# Point mutations in a minibinder against an actinomycete antibiotic biosynthesis monooxygenase

The binder covered a surface of antibiotic biosynthesis monooxygenase from Actinomycetes that comprised an alanine-rich helical face, neighboring strands bearing nonpolar side chains, and loops carrying charged residues. This 75-residue minibinder met the surface with its first two helices. All structures and binding outcomes described here were computed, and none was measured.

Target sequence: MSVVVVATLTPQPGKLQQILDAFALVAPKVHDEPGCELYAAHRSANHVVIIERWSEAADLAAHAAGTPMTQLNALLRGLQSEPTDVTVLENVPFGDPLKGTIQ

Starting binder sequence: SLPLSAAEIEDNLQFIRTMRPIVDFVAGRDDPELMRQLKDIAAGFAEQLRANADAYAEYPDEYDFFLALLSYGDD

The two are predicted to dock like this:
């Protein structure tokens, strides 16, 4: 069963773009990982948010242990004011199957 | 196993912190086979974590969670 992830990164002052640059490098590698269905970076004024979908929880766990994540951790070192906040979710589709599901 | 650098400790903590919500999600669904798969993925870190327990003295919640995961299904 697929799982949805919301990962929120809080930059140190002035570090938001450097976090985005790290994801620009690593996201294509994450897209090639088994079970990756969505790995999409978003930003607000104060946060970077990655919205993800993985074909099953074991694929997400393998990603957490994988080489792209290791590279990302190295690139992110010193750029965050707190640890990444990770929420793991099941989609609850309401209404239209397309609009009620993350694309 | 070898002593861990500060960077390696930080990487391991991030892995553990990512694993916790995944494990909670799977445990809430009562899926023993999937939980075993999560344990197997975590097992690759078991020797170095146990050999470096002192490095995690300031992170007892993360350390205790990871030991509990490694022990899943054992009796």
């Amino acid at each position: 069963m697929s799982v949805v992830v919301v990962a929120t990164l809080t930059p140190q002052p002035g570090k938001l773009q450097q976090i985005l640059d790290a994801f620009a490098l690593v996201a294509p590698k994450v897209h090639d990982e088994p079970g990756c269905e969505l790995y999409a970076a978003h930003r607000s004024a104060n946060h970077v948010v990655i919205i993800e979908r993985w074909s099953e929880a074991a694929d997400l766990a393998a990603h957490a242990a994988g080489t792209p994540m290791t590279q990302l951790n190295a690139l992110l070192r010193g750029l965050q004011s707190e640890p990444t906040d990770v929420t793991v979710l099941e989609n609850v589709p309401f209404g239209d199957p397309l609009k009620g599901t993350i694309q | 196993s070898l002593p861990l650098s500060a960077a390696e400790i930080e990487d391991n903590l991030q892995f553990i912190r990512t694993m916790r919500p995944i494990v909670d999600f799977v445990a809430g669904r009562d899926d023993p086979e999937l939980m075993r798969q999560l344990k197997d993925i975590a097992a690759g870190f078991a020797e170095q974590l146990r050999a470096n327990a002192d490095a995690y003295a300031e992170y007892p919640d993360e350390y205790d969670f990871f030991l509990a995961l490694l022990s899943y299904g054992d009796d």

Each variant carried one binder mutation and was compared with the reference, the best design up to that point. The starting design was the first reference.

## Leucine 38 to phenylalanine

Our calculations indicated that mutating leucine 38 to phenylalanine strongly disfavored complex formation. In helix 2, Leu38 had only grazed target Ala57, Ala58 and Ala61. Phe38 packed against Ala61, but binder Thr18, Met19 and Pro21 lost their contacts with target Ala64, Ala61 and Val88, respectively. In this background, the bulkier ring may have pushed helix 1 away from the target.

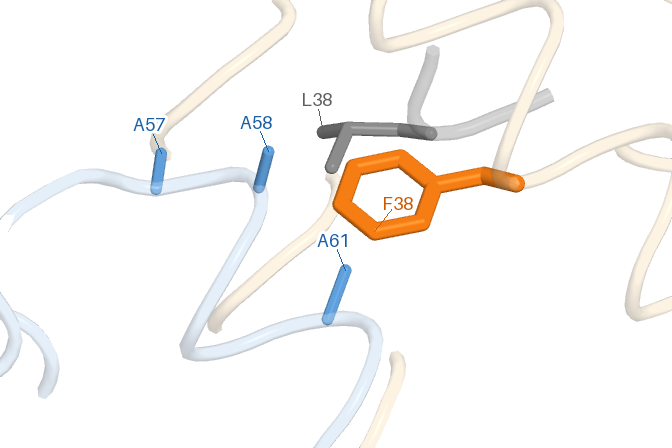
Leucine 38 to phenylalanine beside target Ala57, Ala58 and Ala61, with the old side chain in gray, the new one in orange and target residues in blue. Here and below, any dashes link polar atoms that lie close in one sampled model; some don't hold up in repeat predictions, and the text doesn't count them.

## Valine 26 to tyrosine

Against the reference, valine 26 to tyrosine was predicted to lose on binding. Val26, in helix 1, had lain at the fringe of target Ala57, whereas Tyr26 rested on both Ala57 and Val3. However, binder Phe25 lost target Met1 and Val3, and binder Arg29 no longer packed on Met1. The tyrosine apparently made its contacts at the expense of its neighbors.

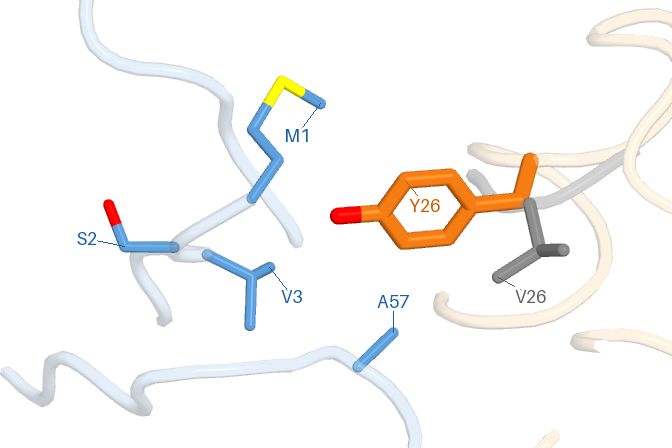
Valine 26 to tyrosine, with target Met1, Ser2, Val3 and Ala57.

## Valine 26 to leucine

The computed verdict on valine 26 to leucine was greatly reduced binding. Like valine, leucine only brushed target Ala57, and the distant contact between binder Ala7 and target Arg77 disappeared. These changes did not explain so large a loss. Both replacements were larger than valine, which suggested limited room, although size alone could not account for leucine faring worse than tyrosine.

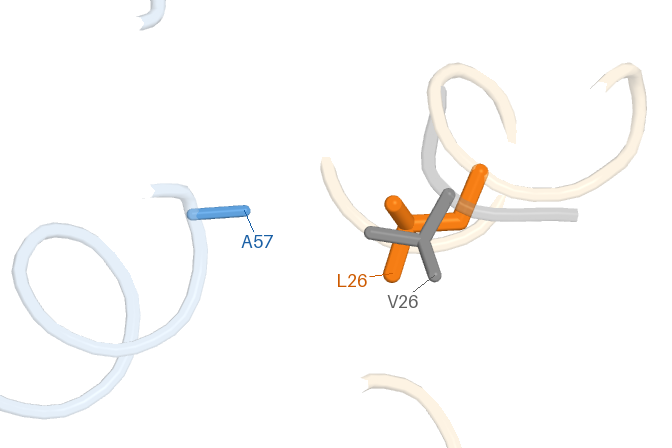
Valine 26 to leucine, with target Ala57.

## Phenylalanine 45 to methionine

Our calculations indicated that phenylalanine 45 to methionine was roughly neutral toward complex formation. Phe45, in helix 2, had rested on target Ala65, while Met45 made no persistent target contact. The ring's contact therefore seemed to contribute little. The starting design remained the reference.

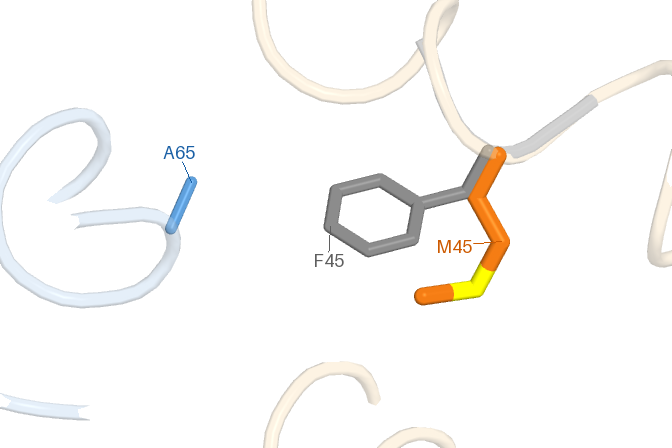
Phenylalanine 45 to methionine, with target Ala65.

## Phenylalanine 15 to leucine

Phenylalanine 15 to leucine likely weakened binding relative to the reference, according to the model. Both side chains packed from helix 1 against target Ala64 and Ala65, so no lost partner explained the result. Alanines leave a helix surface shallow and exposed, and a broad aromatic ring may have covered it better than leucine.

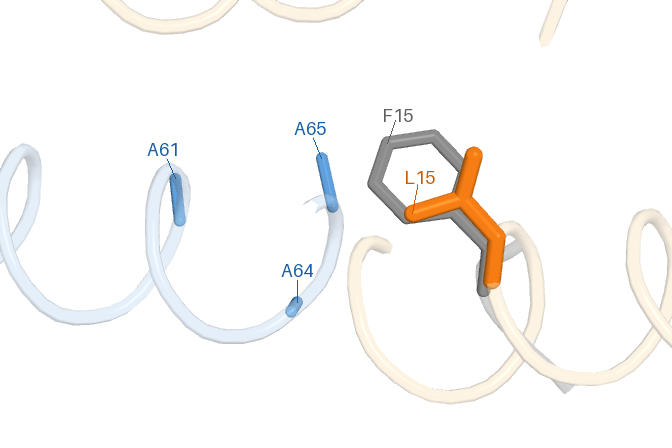
Phenylalanine 15 to leucine, with target Ala61, Ala64 and Ala65.

## Alanine 7 to glutamine

For alanine 7 to glutamine, the predicted verdict was reduced binding. Both residues, early in helix 1, lay against target Arg77, and the contacts offered no clear cause. Glutamine formed no new hydrogen bond that might have repaid the cost of confining a longer, polar side chain.

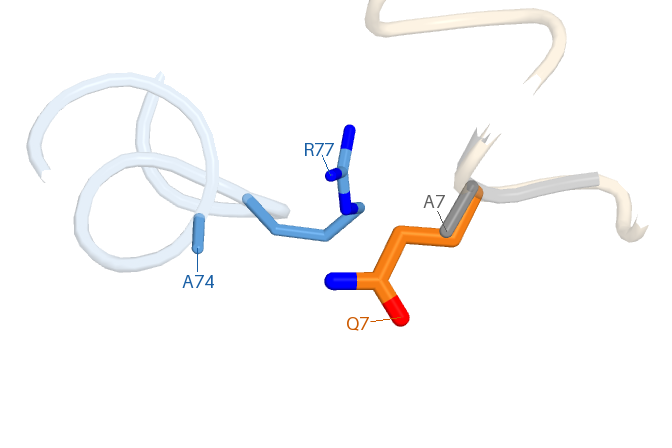
Alanine 7 to glutamine, with target Ala74 and Arg77.

## Arginine 17 to methionine

In our calculations, arginine 17 to methionine strongly disfavored complex formation. Arg17, in helix 1, had packed against target Pro83, but Met17 found no lasting partner, and binder Phe45 also left target Ala65. Arginine's long chain can rest on a proline ring while its charged tip stays solvated. Losing that arrangement may have contributed, but the contacts hardly accounted for the size of the effect.

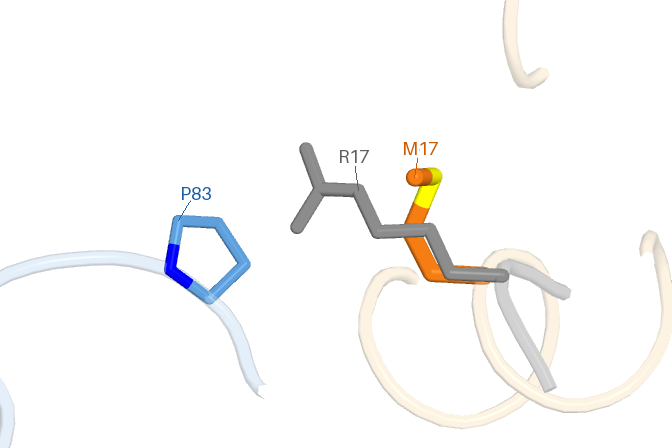
Arginine 17 to methionine, with target Pro83.

## Isoleucine 41 to methionine

Against the reference, isoleucine 41 to methionine was expected to lose on binding. Ile41 had spanned target Ala61 and Ala62, while Met41 retained only Ala61. Along the same helix, binder Gln37 lost target Ala58 and binder Phe45 lost target Ala65. The branched, less flexible isoleucine probably seated helix 2 better on the alanine face.

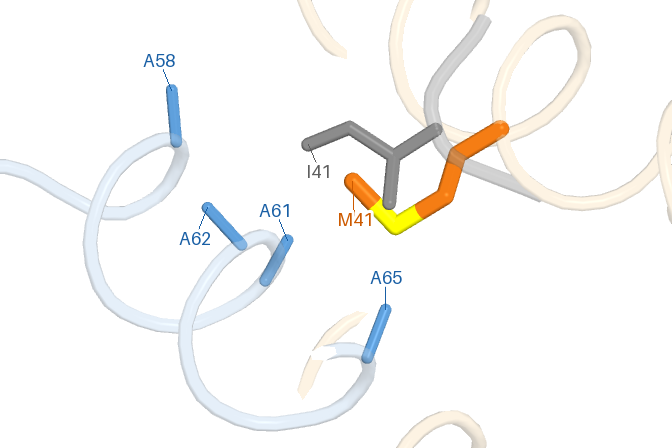
Isoleucine 41 to methionine, with target Ala58, Ala61, Ala62 and Ala65.

## Glutamate 10 to tryptophan

The modelled verdict on glutamate 10 to tryptophan was reduced binding. Glu10, in helix 1, had formed a salt bridge with target Arg77, and Trp10 packed against that arginine without offering a countercharge. In helix 2, binder Gln37, Ile41 and Phe45 lost target Ala58, Ala62 and Ala65, respectively. Aromatic packing appeared to be a poor substitute for the ion pair.

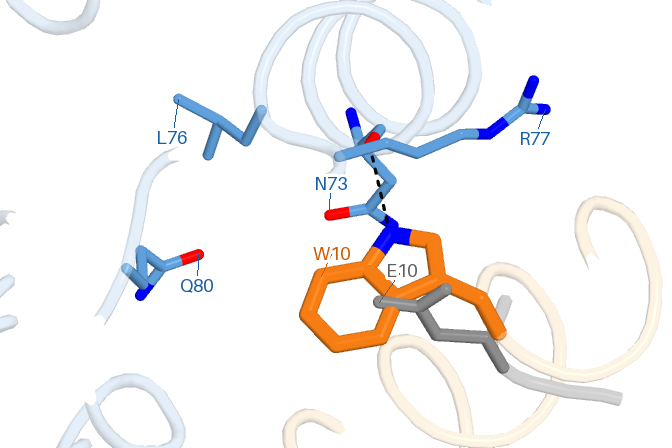
Glutamate 10 to tryptophan, with target Asn73, Leu76, Arg77 and Gln80.

## Phenylalanine 25 to leucine

Our calculations indicated that phenylalanine 25 to leucine favored complex formation. From helix 1, Phe25 had contacted target Met1, Val3, Val88, Leu89 and Glu90, of which Leu25 kept only Met1 and Glu90. Elsewhere, binder Asp11 gained target Asn73, Ile22 gained Val88 and Ile41 gained Ala58, while binder Ala7 lost target Arg77 and Pro21 lost Val86. The smaller side chain may have let both helices settle into a better fit, despite touching less of the target itself. This variant became the reference.

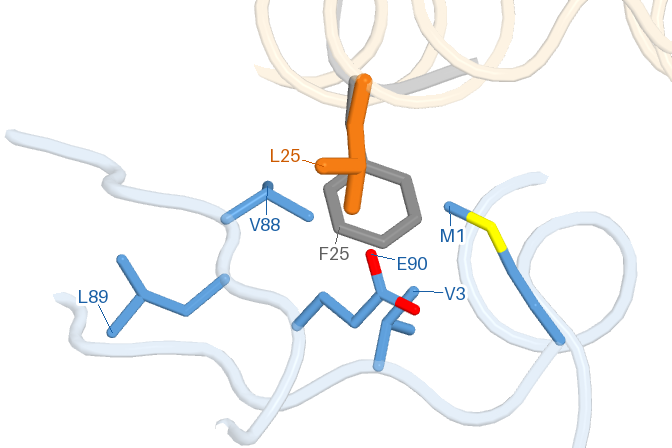
Phenylalanine 25 to leucine, with target Met1, Val3, Val88, Leu89 and Glu90.

## Aspartate 11 to methionine

Against the new reference, aspartate 11 to methionine was predicted to lose on binding. Asp11, in helix 1, had packed on target Asn73 and formed a salt bridge with Arg77, whereas Met11 lay against Thr70 instead. Binder Ala7 regained target Arg77, but binder Glu10, Leu25 and Ile41 lost packing on target Arg77, Glu90 and Ala58, respectively. As at position 10, the result suggested that an acid suited the arginine better than a nonpolar group did.

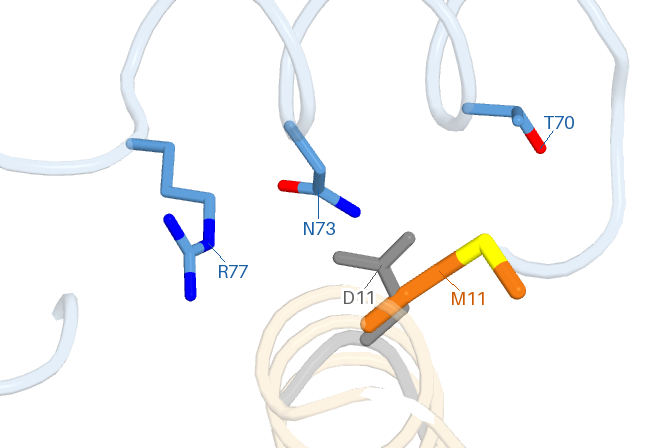
Aspartate 11 to methionine, with target Thr70, Asn73 and Arg77.

## Glutamine 14 to aspartate

The computed verdict on glutamine 14 to aspartate was reduced binding. Gln14, in helix 1, had lightly touched target Asn73, Pro83, Thr84 and Val86. The shorter Asp14 skimmed only Asn73, and binder Glu10 lost its packing on target Arg77. Reduced reach, aspartate's lower helix propensity and repulsion from binder Glu10 and Asp11 were all plausible causes.

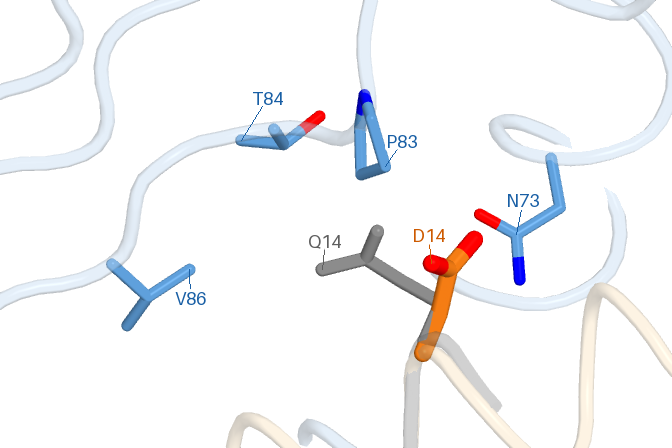
Glutamine 14 to aspartate, with target Asn73, Pro83, Thr84 and Val86.

## Proline 21 to lysine

Our calculations indicated that proline 21 to lysine favored complex formation. Pro21, in helix 1, had packed on target Val88. Lys21 kept that contact, packed on Val86 and formed a hydrogen bond to the Val86 backbone. Binder Leu25 gained target Val88 and Leu89, and binder Ala7 regained target Arg77, while binder Glu10, Thr18 and Ile41 lost packing on target Arg77, Ala64 and Ala58, respectively.

Lysine probably suited this strand because it combines a long hydrocarbon chain, able to lie over valines, with hydrogen-bond donors that proline lacks. Removing a proline may also have steadied the helix. This variant, which retained Leu25, became the reference.

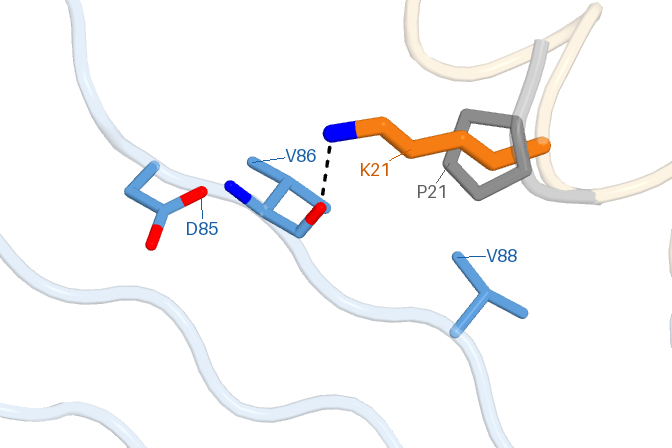
Proline 21 to lysine, with target Asp85, Val86 and Val88.

## Isoleucine 9 to valine

Against the reference, isoleucine 9 to valine was predicted to roughly tie on binding. Neither side chain at this helix 1 position made sustained contact with the target, consistent with a conservative change away from the interface. Ile9 was retained.

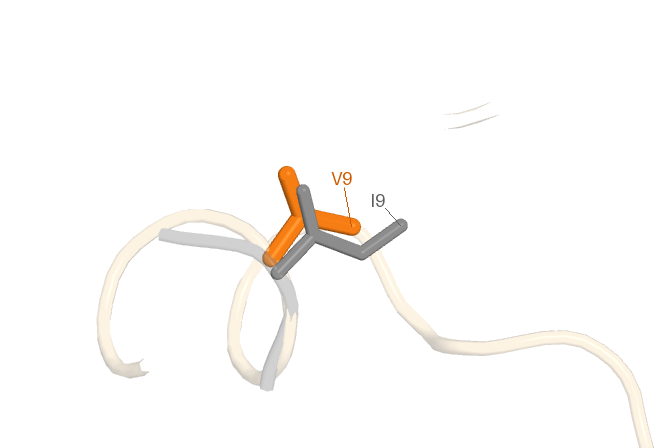
Isoleucine 9 to valine, with no target residue near enough to be drawn.

## Leucine 38 to phenylalanine, with Lys21 and Leu25

The modelled verdict on leucine 38 to phenylalanine in this background was essentially unchanged binding. Phe38 packed on target Ala57, Ala58 and Ala61, which Leu38 only grazed, and no contacts were lost elsewhere. The same mutation had been heavily penalized in the starting design, so the altered helix 1 may have accommodated the ring, although the roles of Lys21 and Leu25 could not be separated. Leu38 was retained.

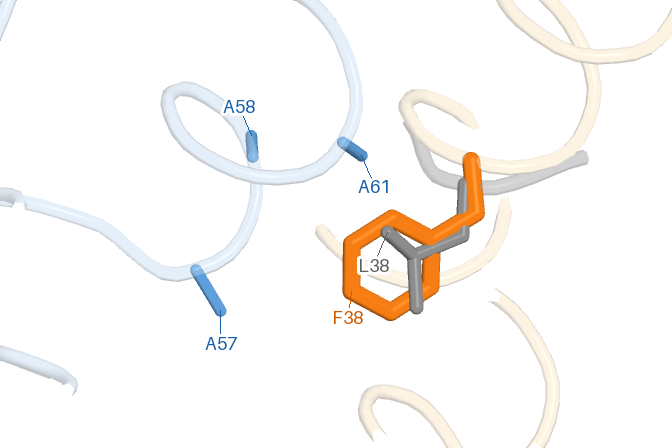
Leucine 38 to phenylalanine, with target Ala57, Ala58 and Ala61.

## Glutamine 37 to lysine

Our calculations indicated that glutamine 37 to lysine was about neutral toward complex formation. Lys37, in helix 2, preserved glutamine's packing on target Ala58 and added a salt bridge to Glu56, while binder Gln14 gained a hydrogen bond to target Asn73. Such polar pairs may barely repay the interactions with water that they replace. The reference was unchanged.

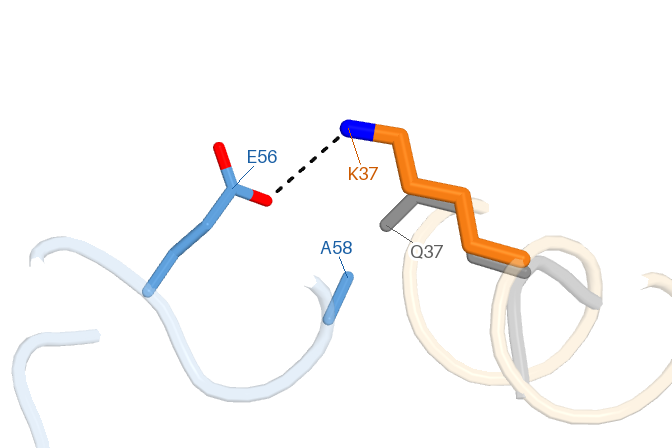
Glutamine 37 to lysine, with target Glu56 and Ala58.

## Final design

The best design combined phenylalanine 25 to leucine with proline 21 to lysine. It was predicted to bind far better than the starting design, and its interface was modelled with confidence.

Final binder sequence: SLPLSAAEIEDNLQFIRTMRKIVDLVAGRDDPELMRQLKDIAAGFAEQLRANADAYAEYPDEYDFFLALLSYGDD

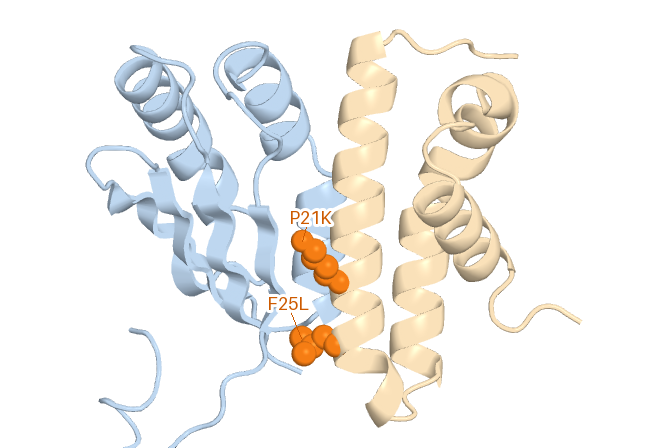
The whole final complex, with the target in pale blue, the binder in pale orange and the side chains that differ from the start as orange spheres.

## What the predictions favored at this surface

On the target's helical face, from Ala57 to Ala65, the predictions favored a close-fitting nonpolar layer, formed by binder Phe15, Met19, Ile22, Leu34 and Ile41. An aromatic ring was preferred at position 15 and a branched side chain at 41, whereas Phe45 could be replaced by methionine.

At target Val86, Val88 and Leu89, they favored lysine at binder position 21, able to both pack and hydrogen-bond to the backbone, and leucine over phenylalanine at 25. Target Arg77 was best met by the acids Glu10 and Asp11, with a small residue at position 7. Binder Arg29 paired with target Glu90, although that position was not varied.

The predictions argued against larger residues at binder position 26, nonpolar replacements for Glu10, Asp11 or Arg17, and aspartate in place of Gln14. Phenylalanine at 38 was at best neutral. Added contacts at a single position were an unreliable guide to predicted binding, which appeared to depend on how well both helices fitted the target together.